The binder, a nanobody, covers a mixed surface on a bacterial polymerase nucleotidyl transferase domain-containing protein. Part of it is greasy, with methionine, proline, phenylalanine and valine side chains, and part is polar and rich in arginine and lysine.

Target sequence: MKSILKKTLKEVVAKITKHLNPEKIILFGSYAYGKPGEDSDLDLFIVMESDERASKRRIKVSRLFWDRQMPMDFVVKTPSEVSERLAMGDPFVKKIIEKGKILYERKIN

Starting nanobody: QVQLVESGGGLVQAGGSLRLSCAASGSLSFILAMGWYRQAPGKQRELVAAILFNGRIEYADSVKGRFTLSRDNAKNTVYLQMNSLKPEDTAVYYCNVDEFDDYWGQGTQVTVSS

This is the structural model for those sequences.
């Protein structure tokens, strides 16, 4: 079972990191915290620098997976957006950061 | 583009009630969260209450039991019923829609006099 999901996630992470240079990729939603069903989406939270609106960032990521075999949703925020939302107590971002499964994290010092 | 229409603020005596309303319209594709934040003078904007895409509602600890968030899904509208208001609830209340882009209302003043 999980070998197919693990392979899919590895391929997803590789394609995103190759083309977009994210700081962090986090799995959230039912595949991360719950019981995924047949129609569950892979929900991915991507932290990366960008000068574009979040909706345009989502389109860029989505275009990498034009021939995907399962439903995927992408949320793309900048590091400063994540910091601001956490400081305000945003429960959506807070849960992702605290309970999400980190699939990729760039380490540059 | 999303537009937010807020209503319901005002001046009220301590112990009183107010009901805030925020209707979201425009090109909405997927709402991750919708709700209310507030900002008192000299303070950081903070969560009051939000409903997430899975239907879960989160409240700030300071308002639990006094404020109730509800949503009319057909209208993309959230309502904040504020009961037992205290002077410390005085703030500008902002509607927020966290969609793929982040949208904020213009803010509505709530003033609770002692």
């Amino acid at each position: 079972m999980k070998s197919i999901l693990k392979k899919t996630l590895k391929e997803v992470v590789a394609k995103i990191t190759k083309h977009l240079n994210p700081e962090k990729i986090i799995l959230f939603g039912s595949y991360a915290y719950g019981k995924p069903g047949e129609d569950s989406d892979l929900d991915l939270f991507i932290v990366m620098e960008s000068d574009e609106r979040a909706s345009k960032r989502r389109i860029k990521v989505s275009r990498l997976f034009w021939d995907r075999q399962m439903p995927m949703d992408f949320v793309v925020k900048t590091p400063s957006e994540v910091s601001e939302r956490l400081a305000m107590g945003d429960p959506f971002v807070k849960k992702i950061i605290e309970k999400g499964k980190i699939l990729y994290e760039r380490k540059i010092n | 583009q999303v537009q937010l229409v807020e209503s319901g603020g005002g001046l009220v005596q301590a112990g009183g009630s107010l009901r805030l309303s925020c209707a979201a319209s425009g090109s909405l594709s997927f709402i991750l969260a919708m709700g209310w934040y507030r900002q008192a003078p000299g303070k950081q904007r903070e969560l009051v209450a939000a409903i997430l895409f899975n239907g879960r509602i989160e409240y700030a600890d300071s308002v639990k039991g006094r404020f109730t968030l509800s949503r009319d899904n057909a209208k993309n509208t959230v309502y904040l019923q504020m009961n037992s208001l205290k002077p410390e609830d005085t703030a500008v209340y902002y509607c927020n829609v966290d969609e793929f882009d982040d949208y904020w209302g213009q803010g509505t003043q709530v003033t609770v006099s002692s």

Numbering runs sequentially along each chain. The nanobody's framework lies against target Ala87, Met88 and Gly89, its CDR1 and CDR2 loops meet Val75, Pro91 and Phe92, and CDR3 reaches Arg53 to Arg58, Lys77 and Arg85. All structures and outcomes here come from a prediction model, and real binding may differ. Each trial mutates the best design so far, called the parent.

## Trial 1: position 32

Leu32 to Ile, in CDR1, has a positive predicted effect. Both side chains rest against target Val75 and Phe92, so the partners do not change. Isoleucine branches closer to the backbone and may fit this hydrophobic spot more snugly. Ile32 is carried forward.

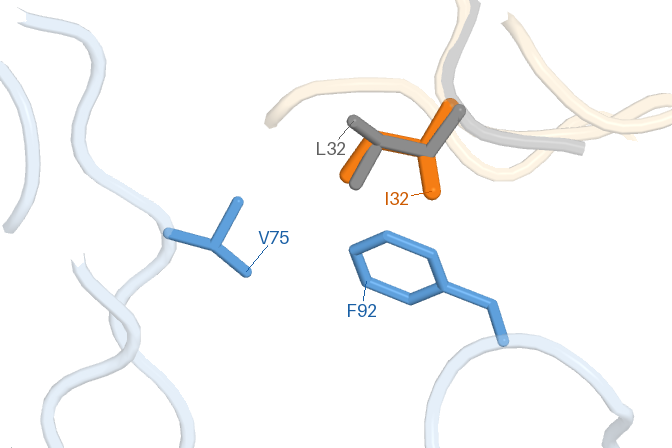
Leu32 to Ile beside target Val75 and Phe92, with the old side chain in gray, the new one in orange and target residues in blue. The close-ups each come from a single predicted structure, whose polar contacts are dashed; some don't hold up in repeat predictions, and the text doesn't count them.

## Trial 2: positions 50 and 101

Ala50 to Thr in CDR2 and Asp101 to Phe in CDR3 have a strongly negative predicted effect, and the complex cannot be modelled reliably. In the parent, Ala50 only grazes target Pro91. Asp101 forms a salt bridge with target Arg53 and hydrogen bonds with Ser55 and the backbone of Ala54 and Ser55. A phenyl ring cannot replace those bonds, although Thr50 may share the blame.

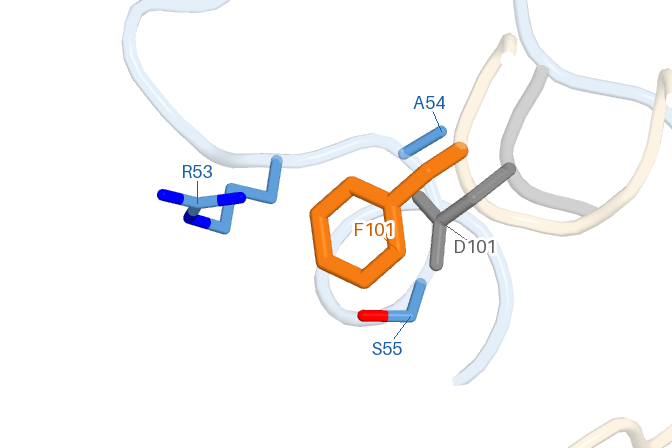
Asp101 to Phe, with target Arg53, Ala54 and Ser55.

## Trial 3: positions 32, 100 and 102

For Ile32 to Leu, Phe100 to Leu and Asp102 to Glu, the predicted effect is strongly negative. No dependable pose emerges. The parent's Phe100 lies against target Ser55 and Arg58, and its Asp102 pairs with Arg85. Glutamate keeps the charge but reaches farther, which could upset that pairing, though the mutations cannot be separated here.

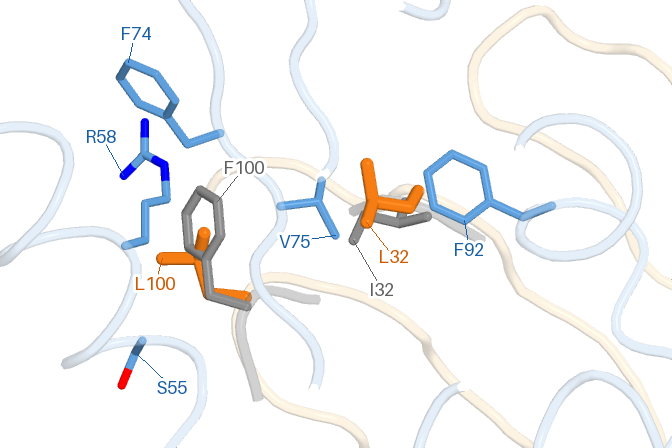
Phe100 to Leu and Ile32 to Leu, with target Ser55, Arg58, Phe74, Val75 and Phe92.

## Trial 4: positions 33 and 53

Ala33 to Ser in CDR1 and Phe53 to Tyr in CDR2 give a positive predicted effect. Position 33 has no lasting contact before or after, and the ring at 53 sits against target Phe28 and Phe92 in both designs. Each mutation adds a hydroxyl, but the contacts do not explain the gain. Both join the parent.

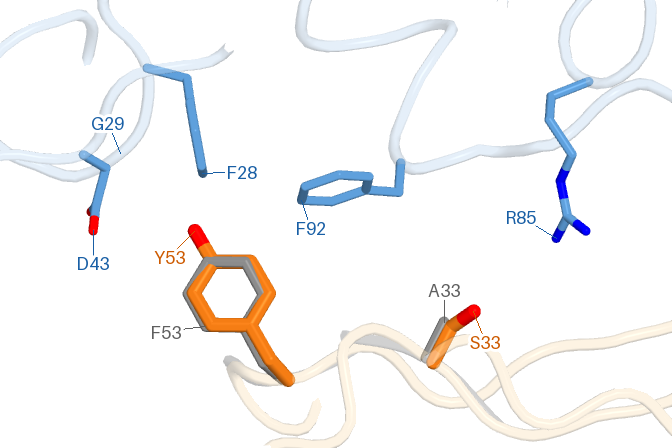
Phe53 to Tyr and Ala33 to Ser, with target Phe28, Gly29, Asp43, Arg85 and Phe92.

## Trial 5: position 101

The predicted effect of Asp101 to Met is strongly negative. Methionine still leans on target Arg53, but the salt bridge and the hydrogen bonds to Ala54 and Ser55 disappear. As the only mutation, it suggests that nonpolar contact is a poor substitute for the carboxylate.

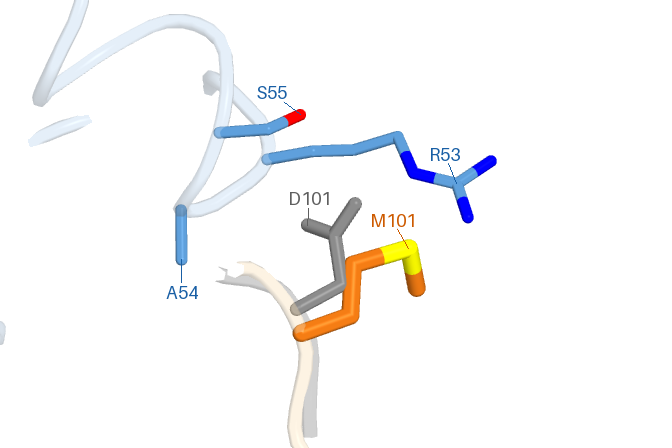
Asp101 to Met, with target Arg53, Ala54 and Ser55.

## Trial 6: positions 32 and 53

Reverting Ile32 to Leu and Tyr53 to Phe has a negative predicted effect. Leu32 still meets target Val75 and Phe92, and Phe53 still meets Phe28 and Phe92. The result agrees with the earlier preference for isoleucine, but leaves the hydroxyl's contribution unsettled. The parent stays.

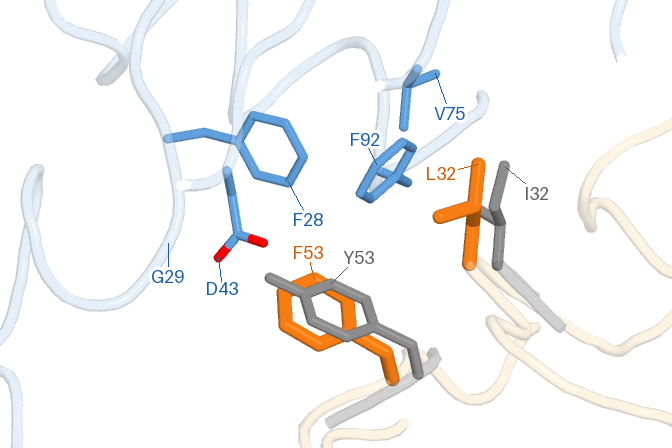
Tyr53 to Phe and Ile32 to Leu, with target Phe28, Gly29, Asp43, Val75 and Phe92.

## Trial 7: position 101

With Asp101 to Leu, the predicted effect is strongly negative. Leucine resembles aspartate in outline, yet it merely brushes target Arg53, Ala54 and Ser55. The site appears to need charge and hydrogen bond acceptors, which a similar shape alone cannot supply.

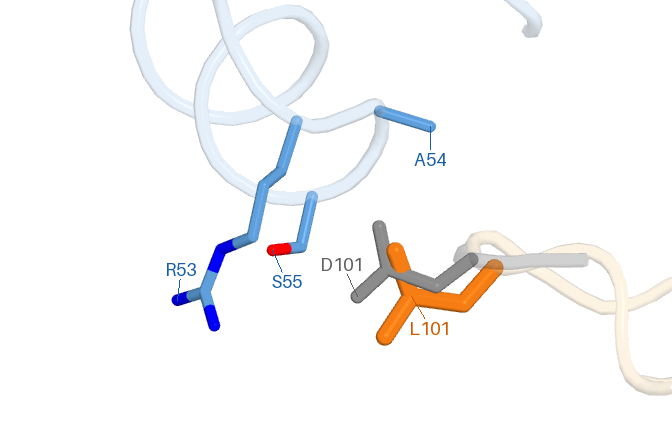
Asp101 to Leu, with target Arg53, Ala54 and Ser55.

## Trial 8: positions 53 and 100

Tyr53 to Phe together with Phe100 to Leu has a strongly negative predicted effect. Binder Phe53 keeps target Phe92 but loses Phe28, while Leu100 retains Ser55 and Arg58. The lost aromatic contact may matter. However, Phe53 reaches Phe28 in other designs, so the missing hydroxyl alone does not account for it.

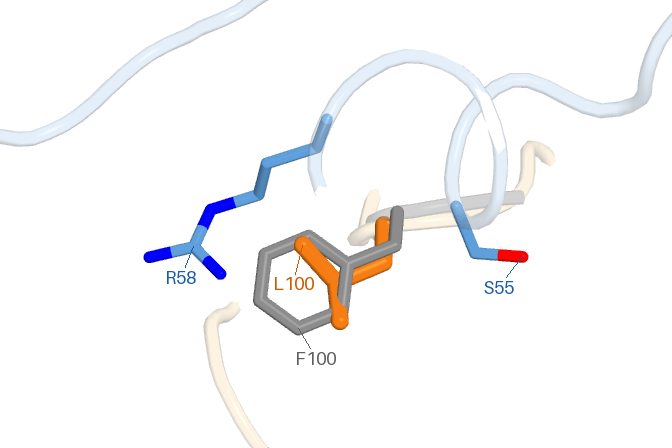
Phe100 to Leu, with target Ser55 and Arg58.

## Trial 9: positions 50 and 98

The predicted effect is negative for Ala50 to Gly with Asp98 to Glu. Glycine gives up a light touch on target Pro91. In CDR3, Glu98 keeps the salt bridge to Lys77 and adds one to Arg85, while remaining near the like-charged Asp90. The extra pairing does not yield a better design, perhaps because both mutations add flexibility.

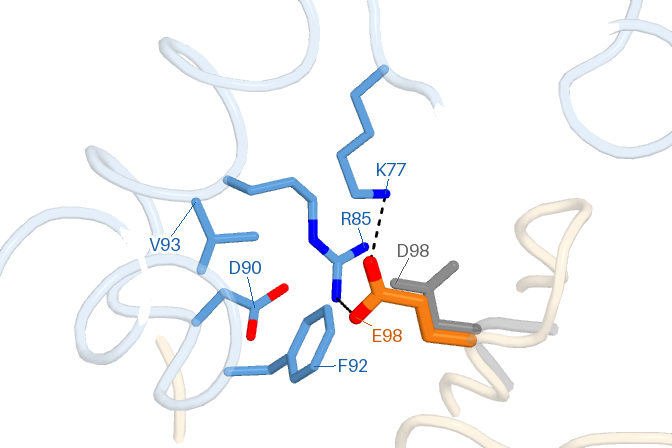
Asp98 to Glu, with target Lys77, Arg85, Asp90, Phe92 and Val93.

## Trial 10: positions 33, 58 and 100

Ser33 to His, Glu58 to Arg and Phe100 to Trp produce a negative predicted effect. His33 now skims target Arg85, Asp90 and Phe92. In CDR2, binder Arg58 rests on Pro91 as the glutamate does, and Trp100 keeps target Ser55 and Arg58. The added bulk gains little contact, and the charge reversal may be unwelcome on this basic surface, but no single cause stands out.

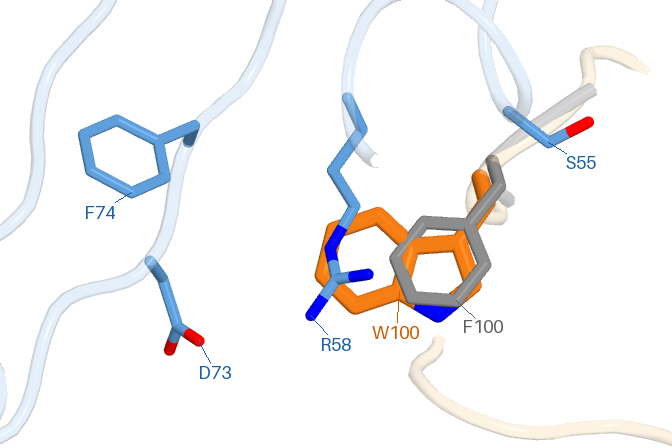
Phe100 to Trp, with target Ser55, Arg58, Asp73 and Phe74.

## Trial 11: positions 52, 53 and 98

For Leu52 to Ser, Tyr53 to Leu and Asp98 to Gly, the predicted effect is strongly negative. All three positions lose steady contact. Gone are the light touch of Leu52 on target Pro91 and Phe92, the ring against Phe28 and Phe92, and the salt bridge to Lys77. The unchanged Ile32 also loses Val75, suggesting that the loosening spreads to CDR1.

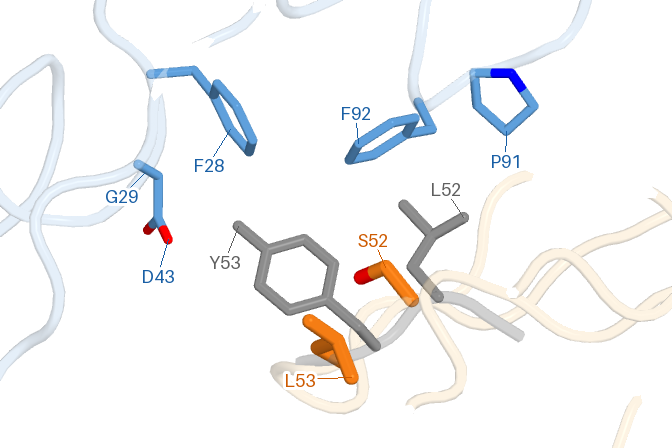
Tyr53 to Leu and Leu52 to Ser, with target Phe28, Gly29, Asp43, Pro91 and Phe92.

## Trial 12: positions 58 and 101

Combining Glu58 to Asn with Asp101 to Arg has a strongly negative predicted effect, leaving the binder's placement uncertain. In the parent's pose, Arg101 would bring a positive charge up to target Arg53, where aspartate offers a negative one. That is a plausible cause, though the change at binder position 58, beside target Pro91, could contribute.

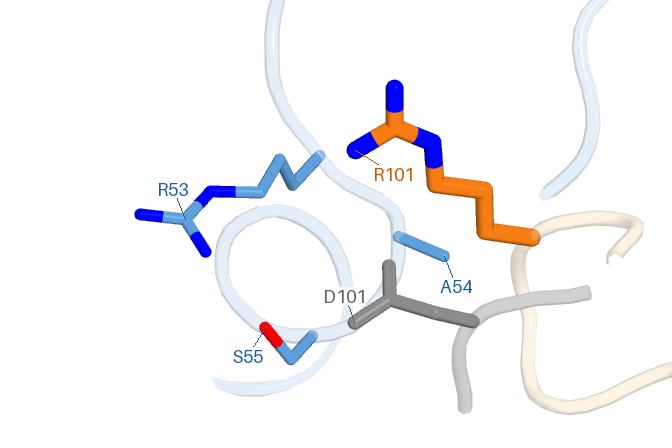
Asp101 to Arg, with target Arg53, Ala54 and Ser55.

## Trial 13: positions 32 and 100

Ile32 to Leu plus Phe100 to Leu gives a negative predicted effect. Both positions keep their partners, and Leu100 adds a backbone hydrogen bond to target Ser55, so the contacts do not explain the decline. It is milder than in trial 3, which hints that Glu102 is costly there, although the parents also differ.

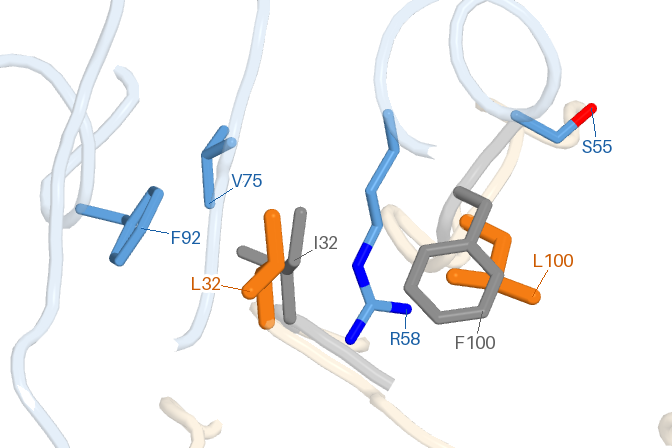
Phe100 to Leu and Ile32 to Leu, with target Ser55, Arg58, Val75 and Phe92.

## Trial 14: positions 52, 100 and 103

The predicted effect of Leu52 to Phe, Phe100 to Ser and Tyr103 to Thr is strongly negative. No trustworthy complex is available to inspect. Phe52 might crowd target Pro91 and Phe92, while CDR3 loses the rings that lie against Ser55 and Arg58 and lightly touch target Arg53. Any of these changes could be responsible.

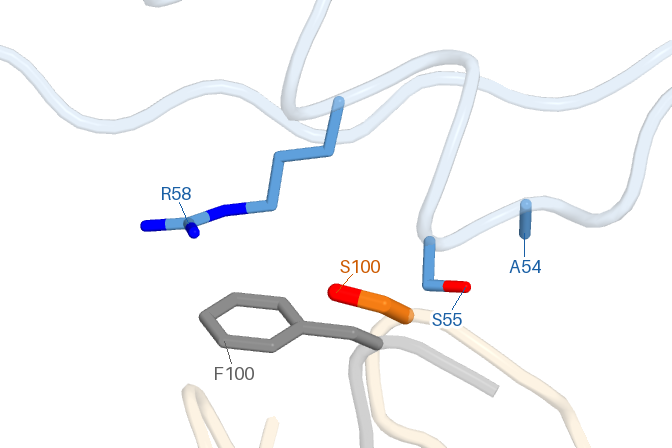
Phe100 to Ser, with target Ala54, Ser55 and Arg58.

## Trial 15: positions 33, 101 and 102

With Ser33 to Arg, Asp101 to Asn and Asp102 to Ser, the predicted effect is strongly negative and the pose is unresolved. Asparagine can still form hydrogen bonds, but neither it nor serine can preserve the salt bridges to target Arg53 and Arg85. Removing two acids and adding a base probably suits this positive surface poorly.

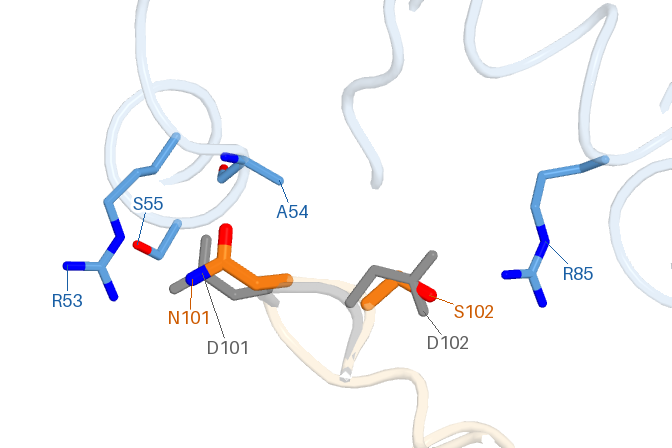
Asp101 to Asn and Asp102 to Ser, laid onto the parent's pose, with target Arg53, Ala54, Ser55 and Arg85.

## Trial 16: position 101

Asp101 to Trp has a strongly negative predicted effect. This mutation alone is enough to leave no reliable pose. The bulky indole has no charge to offer target Arg53 and cannot mimic the carboxylate's hydrogen bonds to Ala54 and Ser55, which likely anchor CDR3.

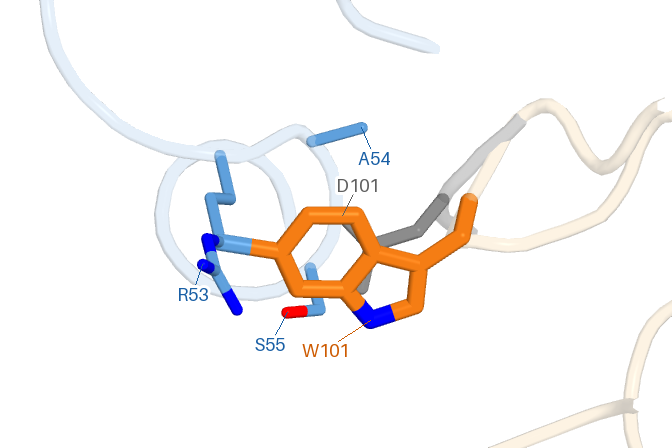
Asp101 to Trp, with target Arg53, Ala54 and Ser55.

## Trial 17: positions 52, 54 and 100

For Leu52 to Ile, Asn54 to Asp and Phe100 to Ala, the predicted effect is positive. Ile52 settles against target Pro91 and Phe92, which leucine only grazes. Binder Asp54, like the asparagine, makes no steady contact, though its charge may complement the basic surface. Ala100 keeps Ser55 and lets go of target Arg58, so a ring here is dispensable in this combination. No mutation can be credited separately, and all three are kept.

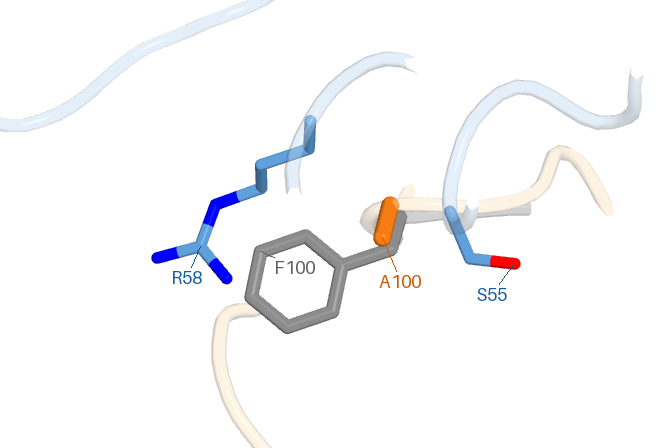
Phe100 to Ala, with target Ser55 and Arg58.

## What the predictions favor

The best design is that of trial 17, with Ile32, Ser33, Ile52, Tyr53, Asp54 and Ala100. It is predicted to be far better than the start, and its interface is modelled with confidence.

Final nanobody: QVQLVESGGGLVQAGGSLRLSCAASGSLSFIISMGWYRQAPGKQRELVAAIIYDGRIEYADSVKGRFTLSRDNAKNTVYLQMNSLKPEDTAVYYCNVDEADDYWGQGTQVTVSS

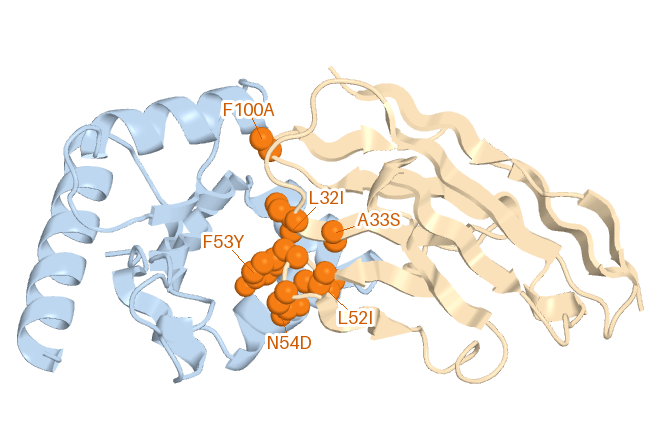
The final complex, with the target in pale blue, the binder in pale orange and side chains that differ from the start as orange spheres.

The predictions favor acidic CDR3 residues facing the target's bases. Asp101 has the clearest support, pairing with target Arg53 and hydrogen bonding to Ala54 and Ser55. Every design that replaces it fares far worse. Asp98 and Asp102 pair with Lys77 and Arg85, though they are only ever changed alongside other residues.

On the hydrophobic patch, the favored arrangement has branched isoleucines at binder positions 32, against target Val75 and Phe92, and 52, against Pro91 and Phe92. Tyr53 supplies a ring against Phe28 and Phe92. Position 100 can be as small as alanine in the final combination.

Other contacts persist but go untested. Binder Tyr37 and Asn96 hydrogen bond to target Arg85, framework residues Tyr37, Arg45 and Trp104 surround Met88, and Leu47 forms a backbone hydrogen bond to that methionine.

The predictions argue against nonpolar or basic residues at 101, against stripping negative charge from CDR3, and against shrinking positions 52, 53 and 98 together. They also caution against judging a mutation by an added contact, since designs that gain a salt bridge or hydrogen bond can still fall behind their parent.